# Shaping a minibinder against a DsrE/DsrF sulfur oxidation protein

A protein surface rich in lysine and glutamate poses a chemical problem: its polar groups are comfortable in water, and a binder must compensate for any it buries. Such a surface, formed by helices and loops, belongs to our target, an intracellular sulfur oxidation protein of the DsrE/DsrF family from Candidatus Kentron sp. TC.

Target sequence: MKLKLFATCLTSLALIGAPVLADDAKDFWNKGNCPVKTKWTDSAGKPISLDEKFGKGAGEATRCLGETKDIKALYRVNRVCEDIPACAKPYILGNIKNQIADYEITHGMNSGDYKIAVVIGDGWKLTLDNNAAKRHPETNPFQSRMEEIVKHPSVTVLLCQNAAHAQGIVKENMIEGIGFVTAEVSAVADLQEAGYRYVEP

Starting 73-residue minibinder: SDPAEDLGGMTWFEALKLLKEALETLEGETLLEAFKRVWREYRKETGRANSLDLSEEELDEAIRAFIDEVMNN

Folding the sequences together gives this model.
């Protein structure tokens, strides 16, 4: 009994310690997390490999995400337009959609299993509901794109109250579901302390 | 523009979920064919199968536009 119990305790402690001492932090490419199928197709709509899409060796030269849970990302939005002066595309919203697609399509994550915080300052026009009963004097040139982002369960959109004050914005002017932060710069620091990773577009 | 609206009033993210399922269940078919199969299943499951006047050509165009947006965005 004593010898069996002692050997069992030592064996258990050894097993707990020994298997986790692997020296393998060198897999930069995260190949175990790479998708079996890609989102890429040829012109006929047939799925193709990364090598076929991006050239021989591209699959091996692709780093896949190492972290696919508990992801928190933070965007700071201080522009309305990606391209000035044409303003054909919304600032940063394409990057947010690319990120969501990479998480959910390429890496198989589910909506709501990661978090994206969008803190808006000088991009305040993006928060406006052009059809609100109490309408702001200015318009949102990309309202439908913002409404899609706001509805996504992983995304929280917040307007800086200093920007809202300066522009005469009240909650009734805004797209349903957009909240506030008291100040953009403070909120960005606070969210980073809470583990959100700042993403520069 | 939002090509998911042409898929029977879908949000972009609803359509993205269908694309994910199409890619996951794709067997010996094009992505267009897989997406159309999954989209029809989704319409039945959500009770929306009877609410749309989409020709096959219109559906194919909408699916291609959505897939292209995801691939080229």
């Amino acid at each position: 009994m004593k010898l069996k119990l002692f050997a069992t305790c030592l064996t258990s402690l050894a097993l707990i310690g020994a298997p986790v001492l692997a020296d393998d932090a060198k897999d930069f490419w995260n190949k175990g997390n790479c998708p079996v199928k890609t989102k890429w197709t040829d012109s006929a709509g047939k799925p193709i490999s990364l090598d076929e899409k991006f050239g021989k060796g591209a699959g091996e030269a692709t780093r896949c995400l190492g972290e696919t849970k508990d992801i928190k990302a933070l965007y700071r939005v201080n522009r309305v337009c990606e391209d000035i002066p044409a303003c054909a595309k919304p600032y940063i919203l394409g990057n947010i959609k690319n990120q969501i697609a990479d998480y959910e399509i390429t890496h198989g994550m589910n909506s709501g299993d990661y978090k994206i915080a969008v803190v808006i300052g000088d991009g305040w026009k993006l928060t406006l509901d052009n059809n609100a009963a109490k309408r702001h004097p200015e318009t949102n040139p990309f309202q439908s794109r913002m409404e899609e982002i706001v509805k996504h369960p992983s995304v929280t959109v917040l307007l800086c109250q200093n920007a809202a004050h300066a522009q005469g914005i009240v909650k009734e002017n805004m797209i349903e579901g957009i909240g506030f932060v008291t100040a953009e710069v403070s909120a960005v620091a606070d969210l980073q302390e809470a583990g959100y990773r700042y993403v520069e577009p | 523009s939002d090509p998911a609206e042409d898929l029977g009033g879908m949000t972009w993210f609803e359509a993205l979920k269908l694309l994910k399922e199409a890619l996951e269940t794709l067997e010996g078919e094009t992505l267009l064919e897989a997406f159309k199969r999954v989209w029809r299943e989704y319409r039945k499951e959500t009770g929306r199968a009877n609410s749309l006047d989409l020709s096959e050509e219109e559906l194919d165009e909408a699916i291609r536009a959505f897939i292209d947006e995801v691939m080229n965005n």

All structures and outcomes here are model predictions, and experiments might disagree. Each variant is built from and compared with the reference, the best design so far. That is initially the starting binder, which has no reliably modelled position on the target.

## 1. p.Leu16Phe

Predicted binding with p.Leu16Phe holds about level, so the reference stands. An aromatic ring replaces leucine in binder helix 2, preserving hydrophobic character. Neither design docks convincingly, leaving no contacts to compare.

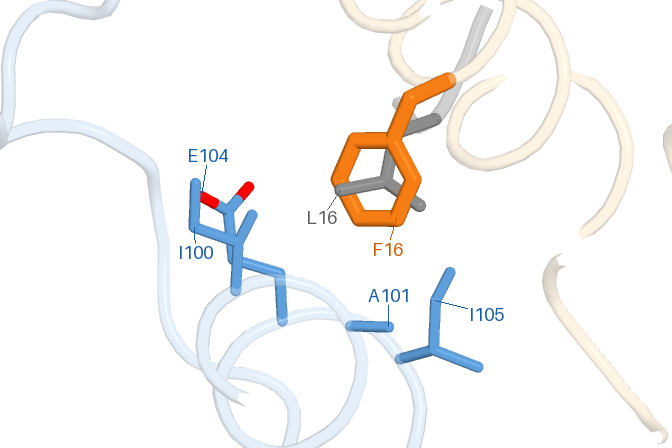
The p.Leu16Phe site with target Ile100, Ala101, Glu104 and Ile105, showing the old side chain in gray, the new in orange and target residues in blue. Here and below, any dashes link polar atoms that lie close in one sampled model; the discussion ignores those that don't recur across predictions.

## 2. p.Trp12Glu

As a variant of the reference, p.Trp12Glu is a weaker predicted binder and is dropped. Helix 2 trades a large aromatic surface for a negative charge. That may remove useful packing, but neither design has a dependable pose to show it.

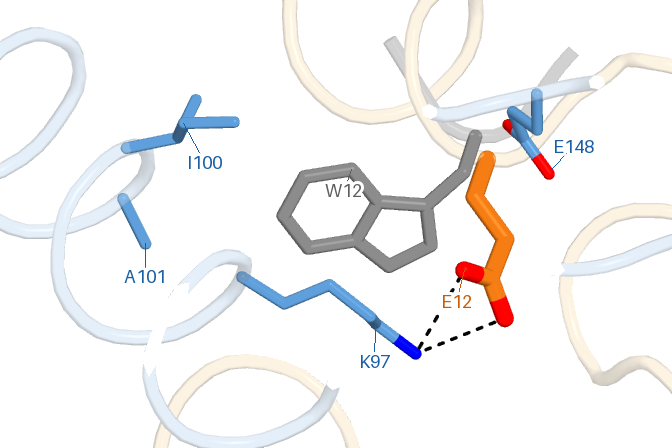
The p.Trp12Glu site with target Lys97, Ile100, Ala101 and Glu148.

## 3. p.Leu16Asp

The computed affinity of p.Leu16Asp comes out behind the reference, which stays. Docking remains uncertain. Aspartate is costly to bury and forms helices poorly, either of which might explain why it fares worse than phenylalanine here.

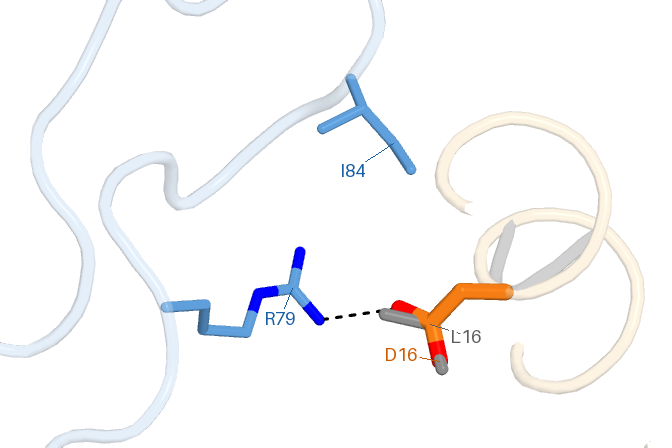
The p.Leu16Asp site with target Arg79 and Ile84, the old binder overlaid on the new pose.

## 4. p.Asp2Thr

Built from the reference, p.Asp2Thr is by far the stronger predicted binder and becomes the new reference. A credible pose appears, with Thr2, in the binder's N-terminal loop, resting against target Glu148. Aspartate would bring a negative charge toward that carboxylate, so neutral threonine plausibly relieves repulsion.

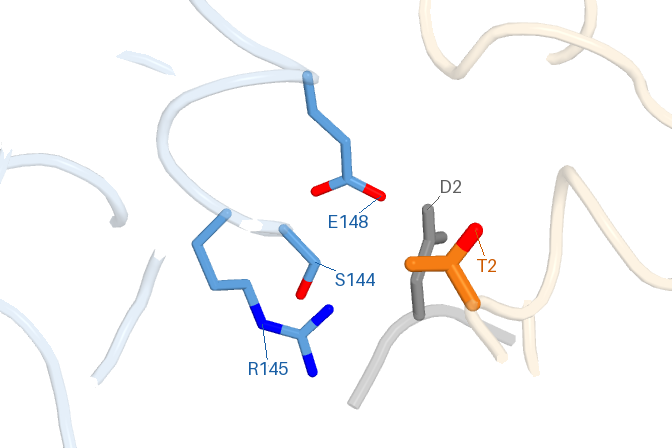
The p.Asp2Thr site with target Ser144, Arg145 and Glu148.

## 5. p.Thr30Tyr

Modelled binding with p.Thr30Tyr worsens sharply, and threonine stays. Thr30, in the binder loop before helix 3, only grazes target Ala44 and Gly45, yet tyrosine leaves no reliable pose. The ring may be too bulky for this meeting of two loops.

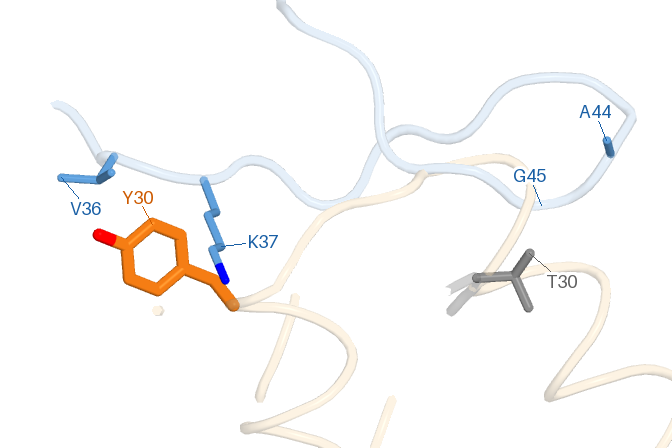
The p.Thr30Tyr site with target Val36, Lys37, Ala44 and Gly45, the variant overlaid on the earlier pose.

## 6. p.Met71Gln

As a variant of the reference, p.Met71Gln is a stronger predicted binder and is carried forward. Met71, in binder helix 4, lies against target Lys39 and Trp40. Glutamine keeps the Trp40 contact and adds hydrogen bonds to the Lys39 backbone and to Thr41, apparently satisfying polar groups that methionine cannot. Binder Leu16 also gains packing with target Ile100, and binder Thr30 with target Lys46.

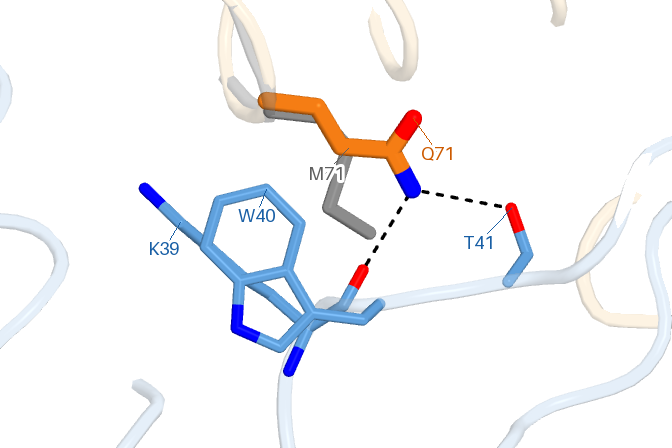
The p.Met71Gln site with target Lys39, Trp40 and Thr41.

## 7. p.Leu16Tyr

The predicted affinity of p.Leu16Tyr falls far behind, so leucine stays. Leu16 sits against target Ile100, Ala101, Glu104 and Ile105; tyrosine keeps all but Glu104. Binder Leu23 gains contact with target Thr38, but binder Thr2 loses its hydrogen bond to Glu148, Glu69 its salt bridge to Arg145, and Asn73 its packing on Lys97.

The ring may disturb how the whole binder sits. Phenylalanine's neutral result came before there was a settled pose to disturb.

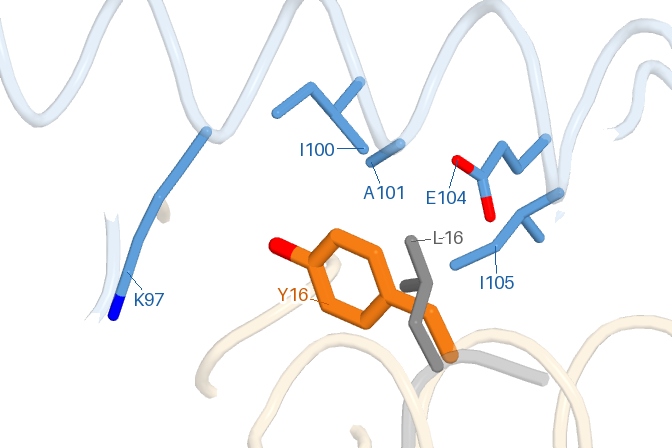
The p.Leu16Tyr site with target Lys97, Ile100, Ala101, Glu104 and Ile105.

## 8. p.Phe13Leu

The p.Phe13Leu variant is predicted to be the weaker binder and is set aside. Both side chains reach from helix 2 to target His152 and Pro153, but binder Leu16 loses contact with target Ile100. A flat aromatic face probably fits the histidine and proline rings better and helps seat the helix.

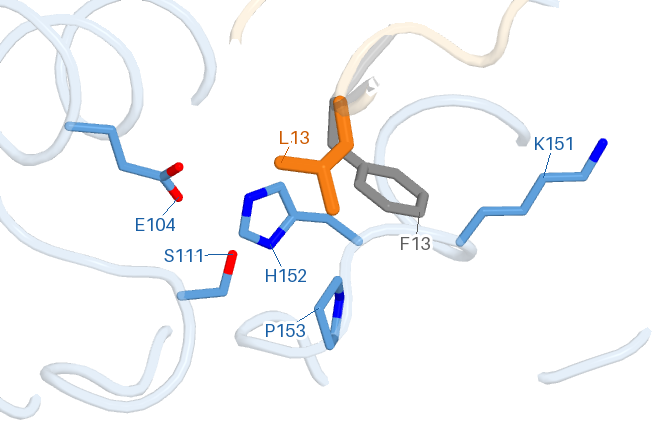
The p.Phe13Leu site with target Glu104, Ser111, Lys151, His152 and Pro153.

## 9. p.Glu29Gln

Computed binding with p.Glu29Gln worsens greatly, and the reference is unchanged. Binder loop residue Glu29 brushes target Lys46 and Pro47, whereas glutamine brushes only Pro47. The binder shifts: Leu16 leaves target Ile100, Lys20 loses its hydrogen bond to the Gly108 backbone, and the Leu26 backbone loses its bond to Lys37. Because glutamine preserves size but removes charge, attraction to Lys46 is a likely missing ingredient.

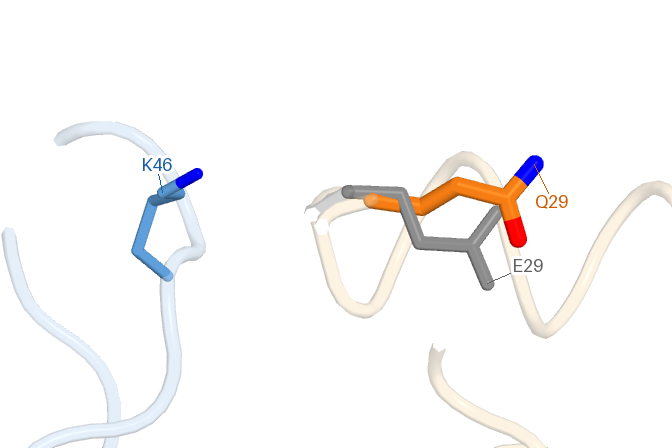
The p.Glu29Gln site with target Lys46.

## 10. p.Glu29Asn

As a variant of the reference, p.Glu29Asn is a far weaker predicted binder, so glutamate remains. The light contact with target Lys46 and Pro47 gives way to uncertain docking. Both neutral amides fare badly, supporting a role for the charge, which can act without close packing.

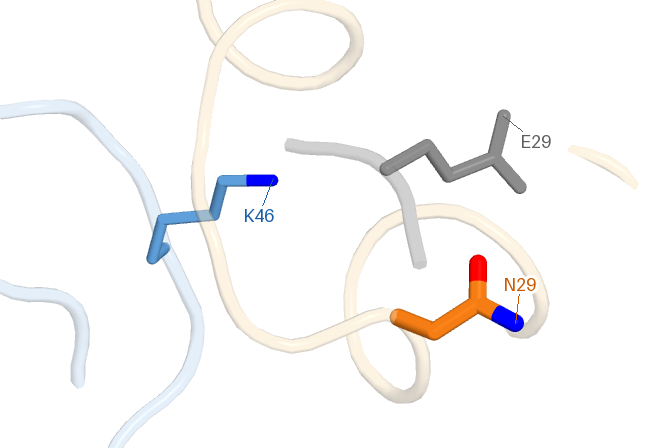
The p.Glu29Asn site with target Lys46, the variant overlaid on the earlier pose.

## 11. p.Glu24Ile

The modelled affinity of p.Glu24Ile comes out behind, and the mutation is discarded. Both residues, on helix 2, merely skim target Lys37, and the binder's Gly28 backbone even gains a hydrogen bond to target Lys46. These contacts do not explain the decline; isoleucine may give up a weak charge attraction without offering packing in return.

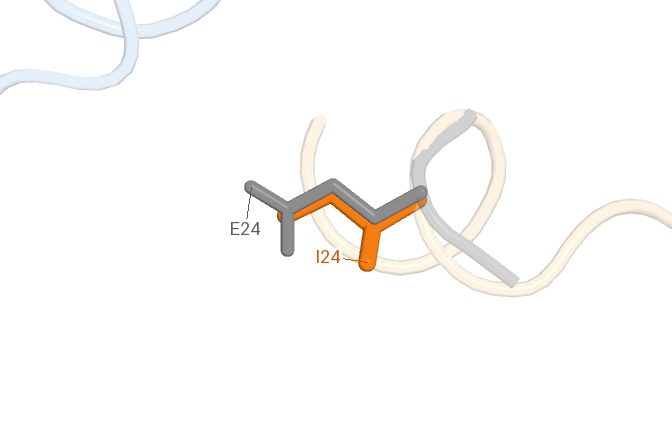
The p.Glu24Ile site, with no target residue near enough to draw.

## 12. p.Asn73Leu

Built from the reference, p.Asn73Leu is predicted to be neither stronger nor weaker, so asparagine stays. The binder's C-terminal Asn73 touches target Gly94 and Lys97, and its backbone hydrogen-bonds to Asn98. Leucine instead packs against Lys97 and Asn98, while binder Thr2 loses packing with Glu148 and Glu69 its salt bridge to Arg145. The new nonpolar contact may offset these losses.

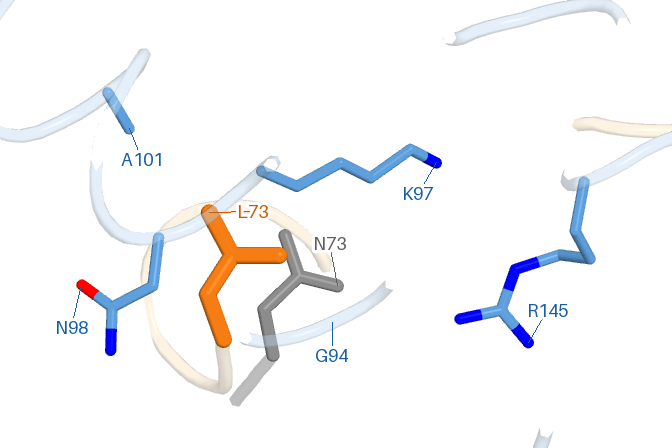
The p.Asn73Leu site with target Gly94, Lys97, Asn98, Ala101 and Arg145.

## 13. p.Glu24Tyr

Predicted binding with p.Glu24Tyr improves, making this the reference. Where glutamate only skims target Lys37, tyrosine packs against Ile105 and Gly108 and hydrogen-bonds to both their backbones. Binder Lys20 gains a hydrogen bond to the target's Glu104 backbone, although binder Leu16 loses contact with that residue. Tyrosine's long ring and hydroxyl seem to reach the end of the target helix, more than repaying the lost charge in a way isoleucine cannot.

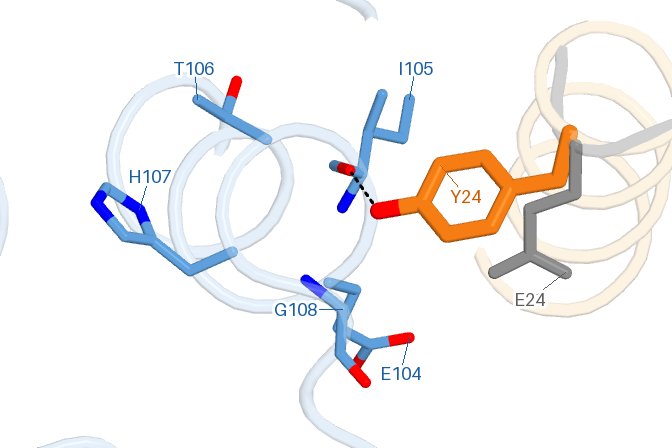
The p.Glu24Tyr site with target Glu104, Ile105, Thr106, His107 and Gly108.

## 14. p.Thr30Ile

As a variant of the reference, p.Thr30Ile is a much weaker predicted binder and is not kept. Thr30 by now nestles against target Gly45 and Lys46; with isoleucine, no dependable pose remains. Isoleucine shares threonine's branching but is larger and lacks the hydroxyl. Together with the tyrosine result, this suggests a need for a small, perhaps polar, side chain.

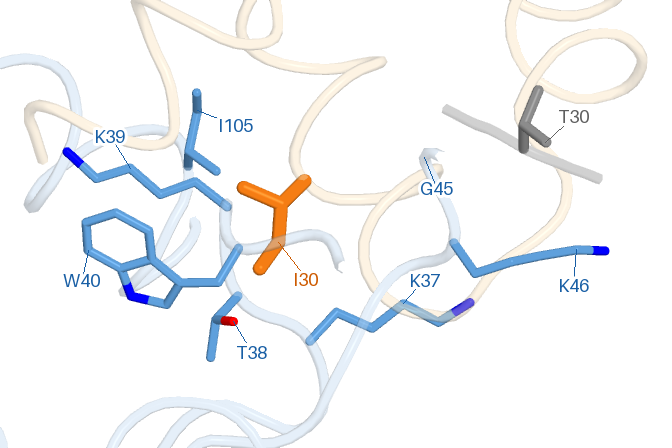
The p.Thr30Ile site with target Lys37 to Trp40, Gly45, Lys46 and Ile105, the variant overlaid on the earlier pose.

## 15. p.Gln71Leu

The computed affinity of p.Gln71Leu lands far behind, so glutamine stays. Leucine touches target Lys39 but forfeits Trp40 and the hydrogen bonds to Lys39 and Thr41. Across the interface, binder Phe13 trades target Lys151 for Ser111 and Leu16 regains Glu104, while Lys20 loses its bond to the Glu104 backbone and Tyr24 its packing on Ile105. Methionine and leucine both trail glutamine, pointing to the amide's hydrogen bonds.

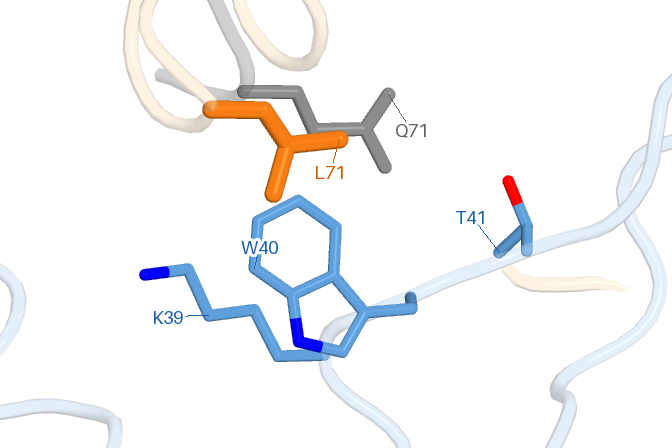
The p.Gln71Leu site with target Lys39, Trp40 and Thr41.

## 16. p.Gly28Asp

The p.Gly28Asp variant is by far the weaker predicted binder and is rejected. The backbone of binder Gly28 hydrogen-bonds to target Lys46, but aspartate leaves no credible pose, despite that positive neighbor. The binder loop may need glycine's backbone freedom, or lack room for a side chain.

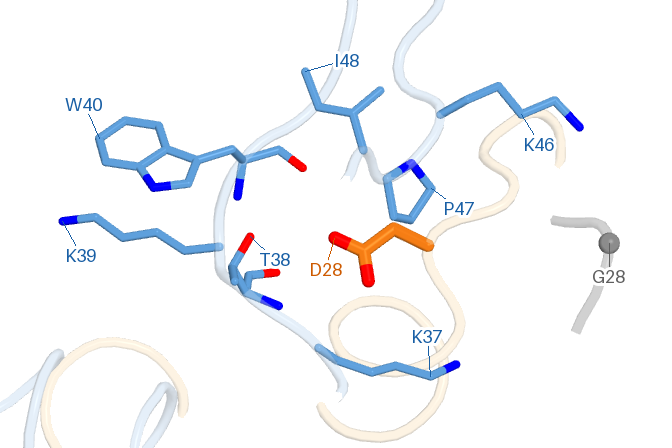
The p.Gly28Asp site with target Lys37 to Trp40 and Lys46 to Ile48, the variant overlaid on the earlier pose.

## What this target wants

The best design is variant 13, combining p.Asp2Thr, p.Met71Gln and p.Glu24Tyr. It is predicted to bind far better than the start, through a confidently modelled interface.

Final sequence: STPAEDLGGMTWFEALKLLKEALYTLEGETLLEAFKRVWREYRKETGRANSLDLSEEELDEAIRAFIDEVQNN

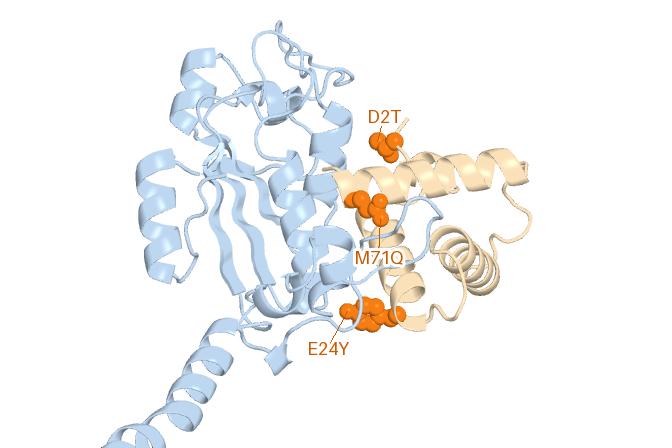
The final complex, with the target pale blue, the binder pale orange and side chains differing from the start as orange spheres.

Along binder helix 2, the predictions favor fitted hydrophobic packing: Trp12 against target Lys97, Ile100, Glu148 and His152, aromatic Phe13 against His152 and Pro153, and Leu16 against Ile100, Ala101 and Ile105. Further along, binder Lys20 and Tyr24 supply hydrogen bonds to the target backbone around Gly108.

Against the target loop from Lys37 to Pro47, they favor glycine at binder position 28, a negative charge at 29, small threonine at 30 and a hydrogen-bonding amide at 71. Near target Glu148, they prefer neutral threonine at binder position 2, while position 73 tolerates asparagine or leucine.

The predictions argue against acids at binder positions 2, 12, 16 and 28, tyrosine at 16, a smaller side chain at 13, extra bulk at 30, and nonpolar replacements at 24 or 71.